# An antibody Fv against a helical face of a sulfur carrier protein

The starting design was an antibody Fv set against a mostly helical face of the molybdopterin synthase sulfur carrier subunit from Micrococcales. All structures and outcomes here were computed, not measured, and real binding may differ.

Target: MATVTVRYFAAARAAAGGLDQETVEADTPESAFAALVATHGPELARVVGISSYLLDGVSLSREALGERVVGAVRIDVLPPFAGG

Starting design: VH: DVQLQESGPSLVKPSQTLSLTCSVTGDSITNDFWSWIRKFPGNRLEYMGYVSQNGNPYYNPSLKSRISITRDTSKNQYYLDLNSVTTEDTATYYCANFLADYWGQGTLVTVSA VL: DIVLTQSPATLSVTPGNSVSLSCRASQSVIFFLHWYQQKSHESPRLLIKFASMLQSGIPSRFSGSGSGTDFTLSINSVETEDFGMYFCQQILGLSYTFGGGTKLEIK

Structure prediction before any mutation:
């Protein structure tokens, strides 16, 4: 279990009810996104699906979303061109 | 515990509007996204659309010219209206929340002359 | 539209044996895929959400795996209560498409 702080930008922020960020306990970036989609609904799933991501400021590929995280981490959700 | 129950006619004539109600108990409909899903003869499922926590609808593009999903928060109910039905709309209609951990029991609607 | 192709259409199994059911997407859905069970005269029941997350109350003999376009539902040691239809659903694309289903039946 990690403490995952997700920061939302542009269209991701709108899809997350206008929140700038929120924190969830999760084992992977994937399970963190799953929990947040459960809370905020299907538009967040779509926006996450078209976004790029940073994990603690470093590019996080789609292939790495299933890899475990530990401690306290931050994930940035960056939709294309600020709201693509 | 959350429970969903579909109600409405079991028989509708072609060209008419199919209208169904989902009654939700155990939670407020303002707390989730509420879907309509149908199952055709032959076990094919189709997602029809939802109404959001704020009352905003979303429709499957294949249905968007014919479908309306609305709600009444004072009755804790949400509704399906499907216009201009044909025999191809014969199906079992389910209400469910978006993540589908709660389902109604389904109601068979037959479209026949 | 994202098309989900489930295989096999029918799977006959003796209780106690293990099975795997396939769902293939026409384009990547990342991990936005759910698995459902539907028994005769019942509503669908969510088994696995987001490709691999076991829904509360579902027996641990069910598991999901895969990402992108290829997904698998596994049932270890099938029990008689497991027979019925199994559907996958994607929740990334706009139409939230279901697969055509796999019927799990007693051999």
């Amino acid at each position: 279990m990690a403490t995952v702080t997700v920061r939302y930008f542009a269209a991701a922020r709108a899809a997350a009810g206008g929140l700038d960020q929120e924190t969830v306990e999760a084992d992977t970036p994937e399970s963190a996104f799953a929990a947040l989609v459960a809370t905020h609904g299907p538009e967040l799933a779509r926006v996450v699906g078209i976004s790029s991501y940073l994990l603690d400021g470093v590019s996080l590929s789609r292939e790495a979303l299933g890899e475990r995280v530990v401690g306290a981490v931050r994930i940035d959700v960056l939709p294309p061109f600020a709201g693509g | 515990d959350v429970q969903l129950q579909e109600s409405g006619p079991s028989l509708v004539k072609p060209s008419q509007t199919l209208s169904l109600t989902c009654s939700v108990t155990g939670d407020s409909i303002t707390n989730d996204f509420w879907s309509w899903i149908r199952k055709f003869p032959g076990n094919r499922l189709e997602y029809m659309g939802y109404v959001s926590q704020n009352g905003n609808p979303y429709y499957n593009p294949s249905l968007k010219s014919r479908i309306s999903i609305t709600r009444d928060t004072s009755k804790n109910q949400y509704y399906l209206d499907l216009n201009s039905v044909t025999t191809e709309d014969t199906a079992t209609y389910y209400c469910a929340n978006f993540l589908a951990d709660y389902w109604g029991q389904g109601t068979l609607v037959t479209v026949s002359a | 539209d994202i098309v989900l192709t489930q295989s096999p259409a029918t799977l006959s199994v003796t209780p106690g044996n293990s099975v795997s059911l396939s769902c293939r997407a026409s384009q990547s859905v990342i991990f936005f895929l759910h698995w459902y069970q539907q028994k005769s005269h019942e509503s669908p029941r969510l088994l696995i959400k987001f490709a691999s997350m076991l829904q509360s109350g579902i027996p641990s003999r069910f598991s999901g795996s895969g990402s992108g376009t290829d997904f698998t539902l596994s049932i270890n040691s099938v029990e008689t209560e497991d027979f019925g239809m199994y559907f996958c659903q994607q929740i990334l694309g706009l139409s939230y498409t279901f697969g055509g289903g796999t019927k799990l039946e007693i051999k």

Binder residues carry H: (heavy chain) or L: (light chain), and target residues have no prefix. Numbering is sequential along each chain.

On the heavy side, H:F33, H:Y50 and H:F98 gathered around P42, while H:L99 lay against A38. The light chain covered the neighboring helical surface with L:I30, L:F31, L:F32, L:F50, L:M53 and L:L92, making a largely nonpolar interface.

## The light-chain loops and the aromatics around P42

The first mutant combined L:I30R and L:F31Y. The isoleucine had rested on G49, and the phenylalanine against E30, F33 and L65. The pair was predicted to weaken binding greatly. The Fv could not be placed reliably, so no new contacts could be read, but both side chains may have been too polar for this patch.

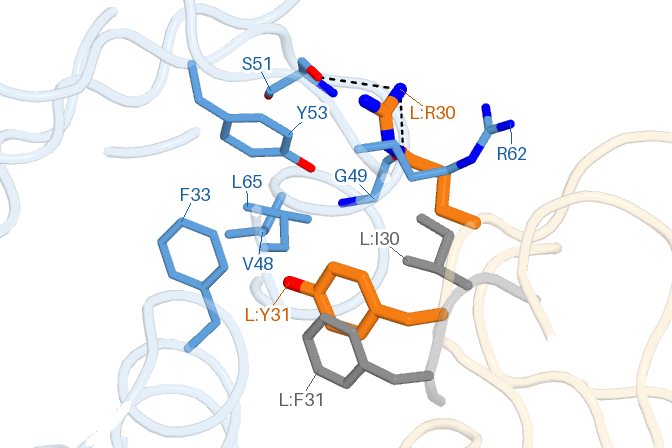
L:I30R and L:F31Y near F33, G49, R62 and L65, with old side chains gray, new ones orange and target residues blue. Dashes in these pictures mark polar contacts in a single prediction; the text follows the consensus of the predictions, so the two can differ.

L:F50E replaced a ring lying over A34 and V37, while L:L94I altered a leucine that grazed R46. This mutant was far inferior by the score and had no dependable pose. Burying a carboxylate against nonpolar side chains is costly, making the glutamate the likelier cause.

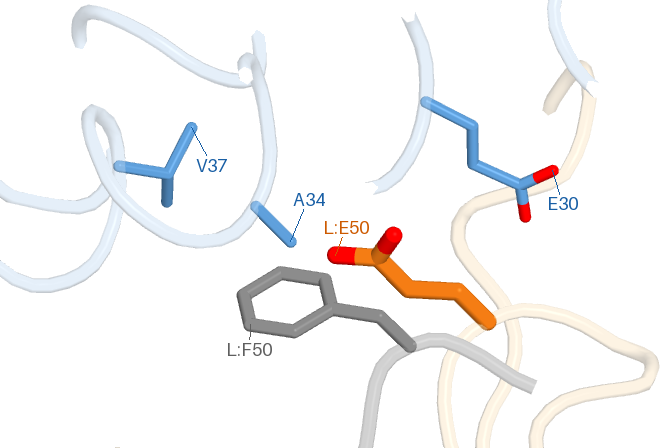
L:F50E beside E30, A34 and V37.

Next came L:I30Y, at the contact with G49, and L:Y96R, where the tyrosine had just reached P42. Expected affinity fell sharply. The binding geometry was uncertain, though a charge beside proline would have found little to pair with.

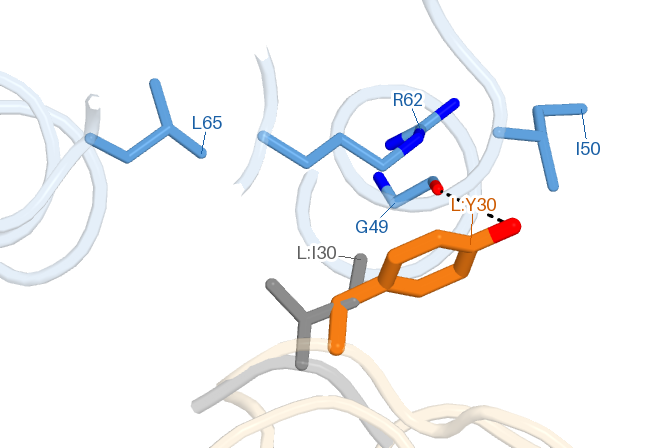
L:I30Y with G49, I50, R62 and L65.

H:F98K exchanged a ring touching P42 for lysine, and L:F31Y added a hydroxyl to the ring against E30, F33 and L65. Binding was predicted to weaken severely. No trustworthy complex emerged, perhaps because two hydrophobic contacts had become more polar at once.

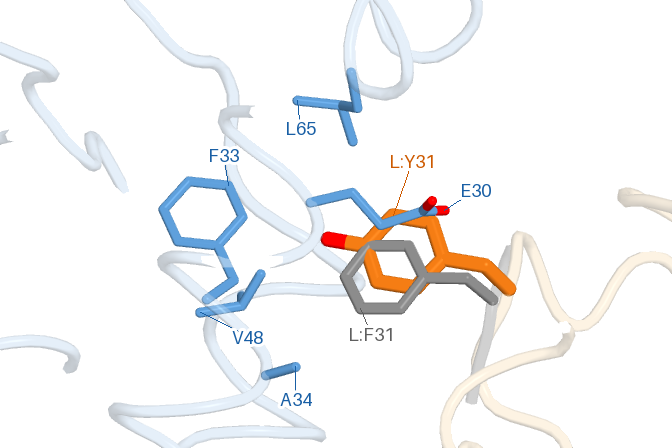
L:F31Y, overlaid on the earlier design's pose, near E30, F33 and L65.

L:F32L trimmed the side chain covering A45 and V48, and L:L92D replaced the leucine alongside R46. Together they were expected to reduce affinity greatly. Aspartate near arginine might suggest a salt bridge, but the pose was too uncertain to support one. The leucine may have been useful for covering the arginine's hydrocarbon stem.

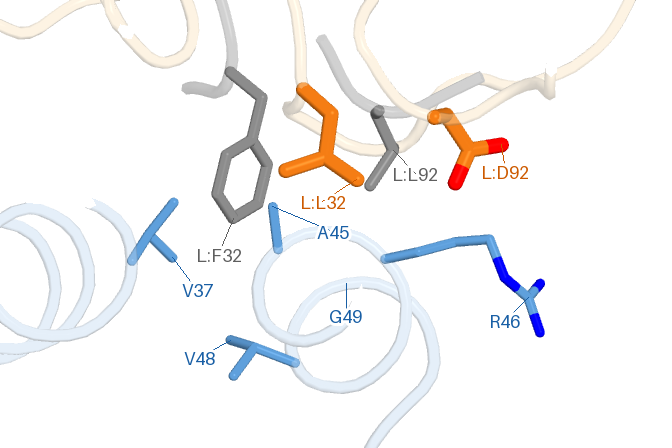
L:F32L and L:L92D around A45, R46, V48 and G49.

H:F98I and L:Y96K changed two neighbors of P42, the first in firm contact and the second at its fringe. The result was far inferior by the score. Its placement was unresolved, and trading two rings for a branched chain and a charge plausibly spoiled the proline's surroundings.

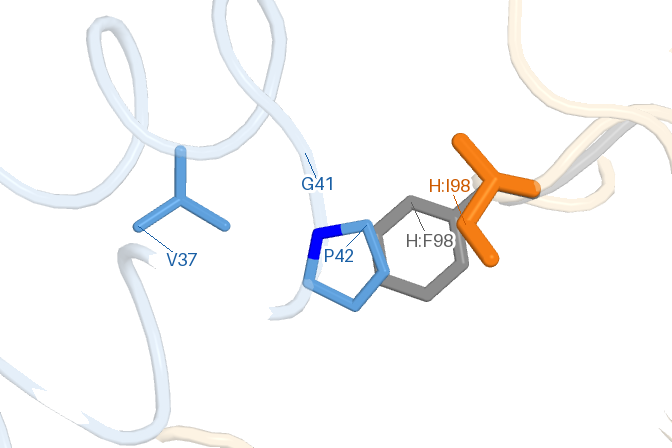
H:F98I, overlaid on the earlier design's pose, with V37, G41 and P42.

Another mutant paired H:F98R, at the P42 contact, with L:F50I, over A34 and V37. Predicted binding was much weaker, and the model settled on no clear arrangement. Neither replacement was likely to reproduce the broad nonpolar face of phenylalanine.

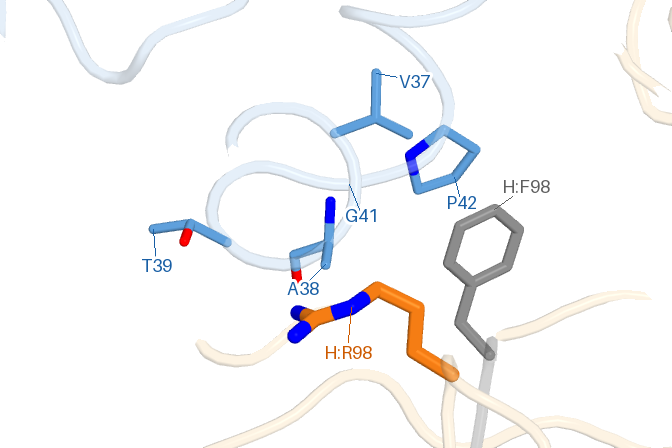
H:F98R, overlaid on the earlier design's pose, near V37, A38, G41 and P42.

The same L:F50I mutation over A34 and V37 was then combined with H:F33S, whose original ring had spanned H40, G41 and P42. A large loss of affinity was expected. There was no reliable structure to inspect, but serine was probably too small to cover that turn.

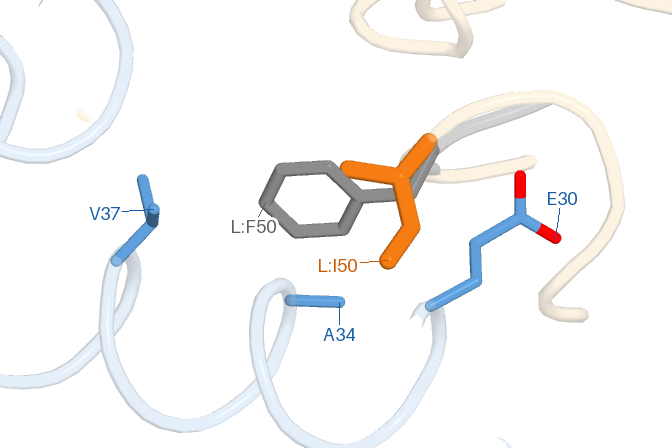
L:F50I, overlaid on the earlier design's pose, beside E30, A34 and V37.

L:F50W enlarged the ring over A34 and V37, and L:I91W enlarged a residue that had skimmed A45. By the score, this was far inferior to the starting design, still the best so far. The Fv found no convincing position, possibly because two tryptophans crowded the interface.

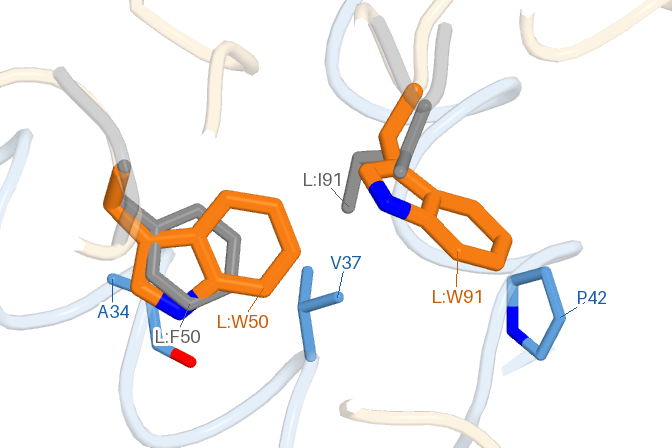
L:F50W and L:I91W with A34, V37 and P42.

## The surface at A45 and the turn at G41

L:F32L, at the contact with A45 and V48, returned alongside L:M53Q, where methionine had leaned on A34. This pair was predicted to strengthen binding, and both mutations were carried forward. L:L32 kept A45 but not V48, and L:Q53 only brushed S31 and A34. Those lighter contacts did not explain the gain, although glutamine may have suited an exposed edge. Since leucine was tolerated here, L:L92D became the likelier cause of the earlier loss.

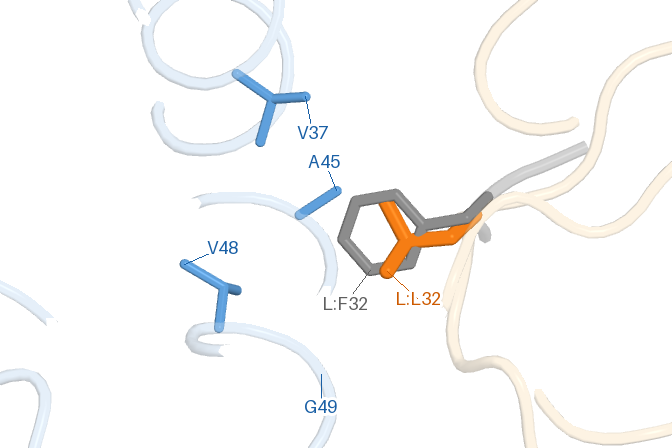
L:F32L near V37, A45, V48 and G49.

On that background, H:A100G changed a residue with no steady target contact, and L:Y96M replaced the tyrosine at the fringe of P42. The mutant was superior by the score and became the best design so far, keeping both mutations. L:M96 now nestled against P42, H:Y50 gained a hydrogen bond to E43, and H:F98 reached V37. Flexible, uncharged methionine may have fitted the proline better, or glycine may have let the heavy-chain loop adjust; their effects were not separated.

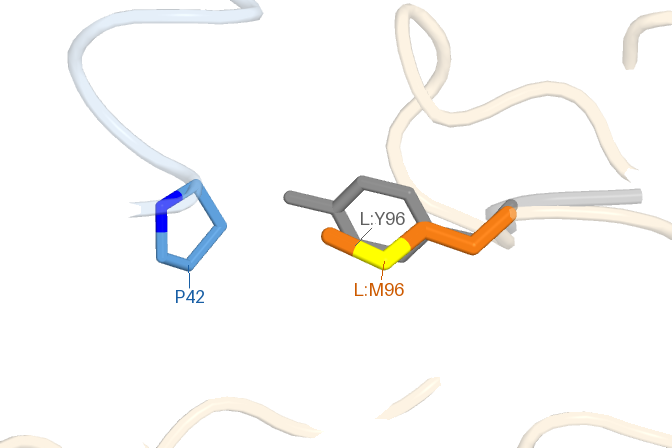
L:Y96M beside P42.

H:F33L replaced the ring across H40, G41 and P42, while L:L92I reshaped the side chain against R46 and G49. These mutations were expected to reduce affinity substantially. H:L33 held only G41, L:I92 held only G49, and the bond from H:Y50 to E43 disappeared. H:Q53 gained a hydrogen bond to the T39 backbone and L:I91 closed on A45, apparently too little to offset the lost coverage.

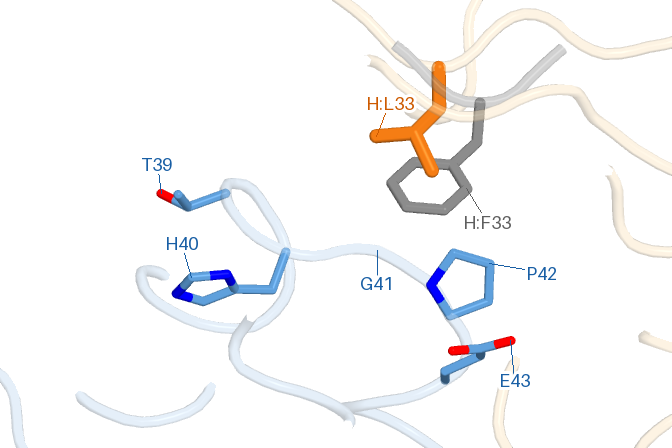
H:F33L along T39, H40, G41, P42 and E43.

L:F31Y was next paired with L:L94E. By then L:F31 touched E30, F33, A34 and L65, and L:L94 lay against R46. The mutant was far inferior by the score to the best design so far. The tyrosine kept only E30 and L65, the glutamate scarcely reached R46, and H:Y50 lost its bond to E43. Added polarity seemed to have cost packing without supplying a salt bridge.

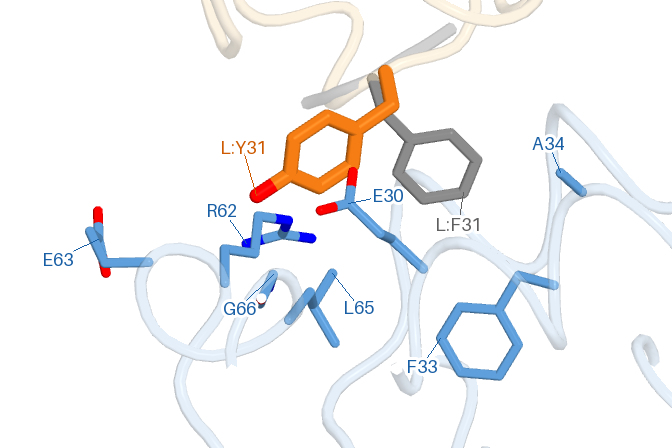
L:F31Y among E30, F33, A34 and L65.

H:F98I shortened the side chain meeting V37, G41 and P42, and L:L32G removed the one on A45. Predicted binding weakened drastically. With no credible pose, the cause could only be inferred: both mutations probably left gaps against the target.

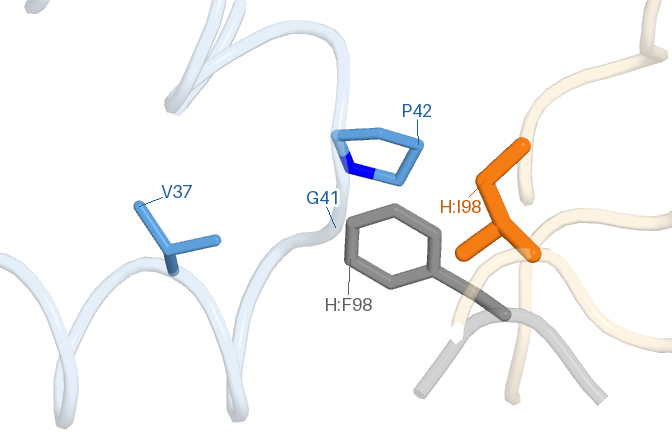
H:F98I facing V37, G41 and P42.

## The contacts from E30 to R46

H:F33Y added a hydroxyl to the ring over H40, G41 and P42, while L:S52D changed a serine in faint contact with E30. The pair was expected to reduce affinity. H:Y33 kept G41 and P42 and hydrogen-bonded to the H40 backbone, and H:Y50 gained a bond to R46. However, L:D52 sat close to E30, and repulsion between the two acids may have outweighed those additions.

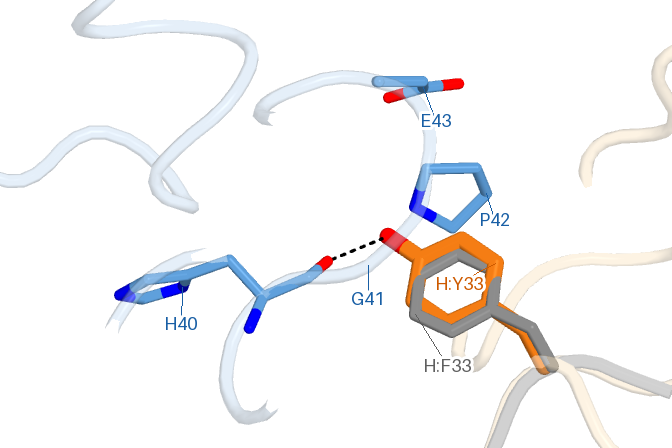
H:F33Y with H40, G41, P42 and E43.

L:L32Y and L:M96F put rings where leucine had touched A45 and methionine had touched P42. They were predicted to weaken binding greatly. Both contacts survived, L:Y32 hydrogen-bonded to the A45 backbone, and L:I30 met G49. Yet H:Y50 lost its bond to E43 and H:F98 left V37, suggesting that the stiffer, bulkier residues had shifted how the heavy chain sat.

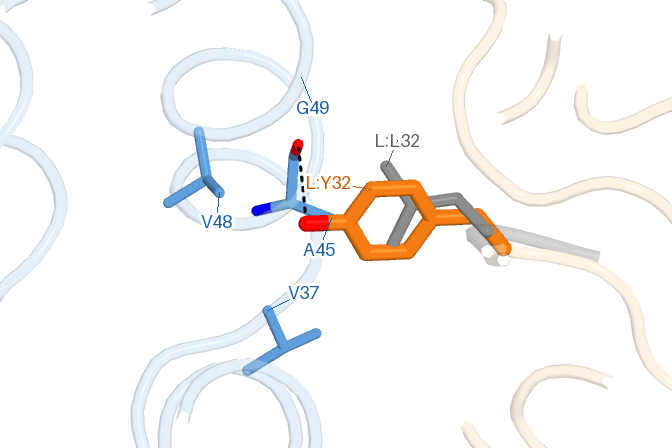
L:L32Y beside V37, A45, V48 and G49.

H:Y50F took the hydroxyl from a tyrosine that touched P42 and hydrogen-bonded to E43, and H:F98L replaced the ring against V37, G41 and P42. Expected affinity dropped steeply, and the complex could not be modelled with confidence. Losing either the polar anchor or the aromatic surface could have been responsible.

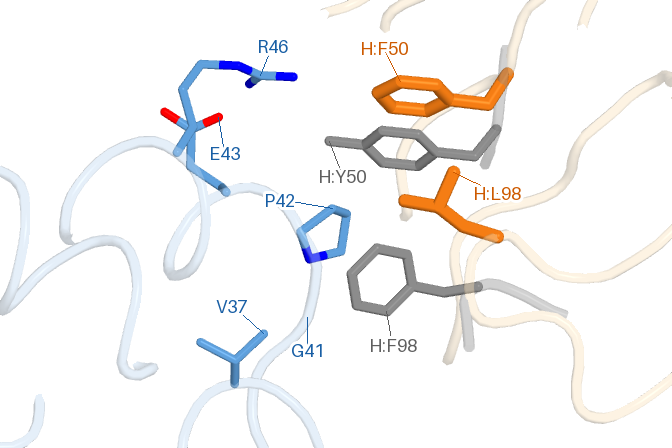
H:Y50F and H:F98L around V37, G41, P42, E43 and R46.

L:F50I, at the ring covering A34 and V37, was tried with L:I91M, at a glancing contact with A45. This combination was far inferior by the score. Its docking was uncertain, as with every mutant lacking L:F50, which suggested that phenylalanine matched this helix face particularly well.

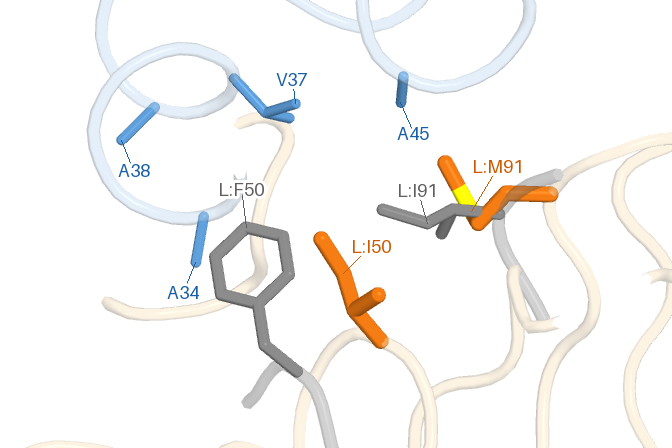
L:F50I and L:I91M near A34, V37, A38 and A45.

## The whole interface

The best design overall carried L:F32L, L:M53Q, H:A100G and L:Y96M. It was predicted to bind far more strongly than the starting design, and its interface was modelled with confidence.

Final design: VH: DVQLQESGPSLVKPSQTLSLTCSVTGDSITNDFWSWIRKFPGNRLEYMGYVSQNGNPYYNPSLKSRISITRDTSKNQYYLDLNSVTTEDTATYYCANFLGDYWGQGTLVTVSA VL: DIVLTQSPATLSVTPGNSVSLSCRASQSVIFLLHWYQQKSHESPRLLIKFASQLQSGIPSRFSGSGSGTDFTLSINSVETEDFGMYFCQQILGLSMTFGGGTKLEIK

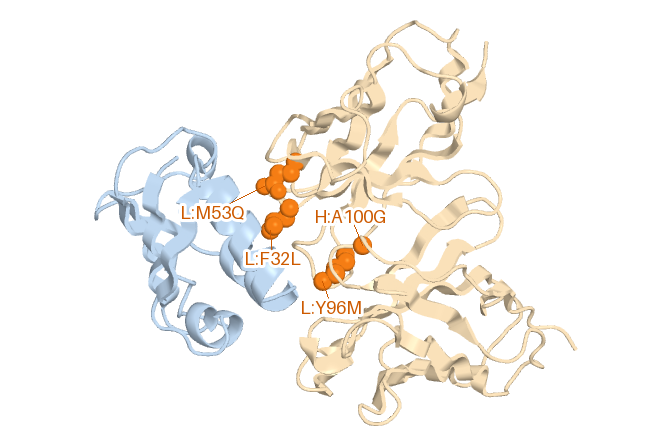
The final complex, with the target pale blue, the binder pale orange and side chains that differ from the start shown as orange spheres.

Because mutations always came in pairs, preferences at single positions remained inferences. The predictions favored a snug, uncharged enclosure around G41 and P42, built from the rings of H:F33, H:Y50 and H:F98 and the flexible L:M96, with the H:Y50 hydroxyl reaching E43. Along the helices, they favored L:F31 against F33 and L65, L:F50 over A34 and V37, and leucines at H:L99 on A38, L:L32 on A45, and L:L92 and L:L94 beside R46. Neutral, polar L:Q53 was accommodated at the edge.

The predictions disfavored mutants that put positive charges beside P42, acids near E30 or in place of the leucines at R46, or a hydroxyl on L:F31. They also went against shrinking the heavy-chain rings or replacing L:F50. New hydrogen bonds were not enough when they came with lost packing or neighboring like charges.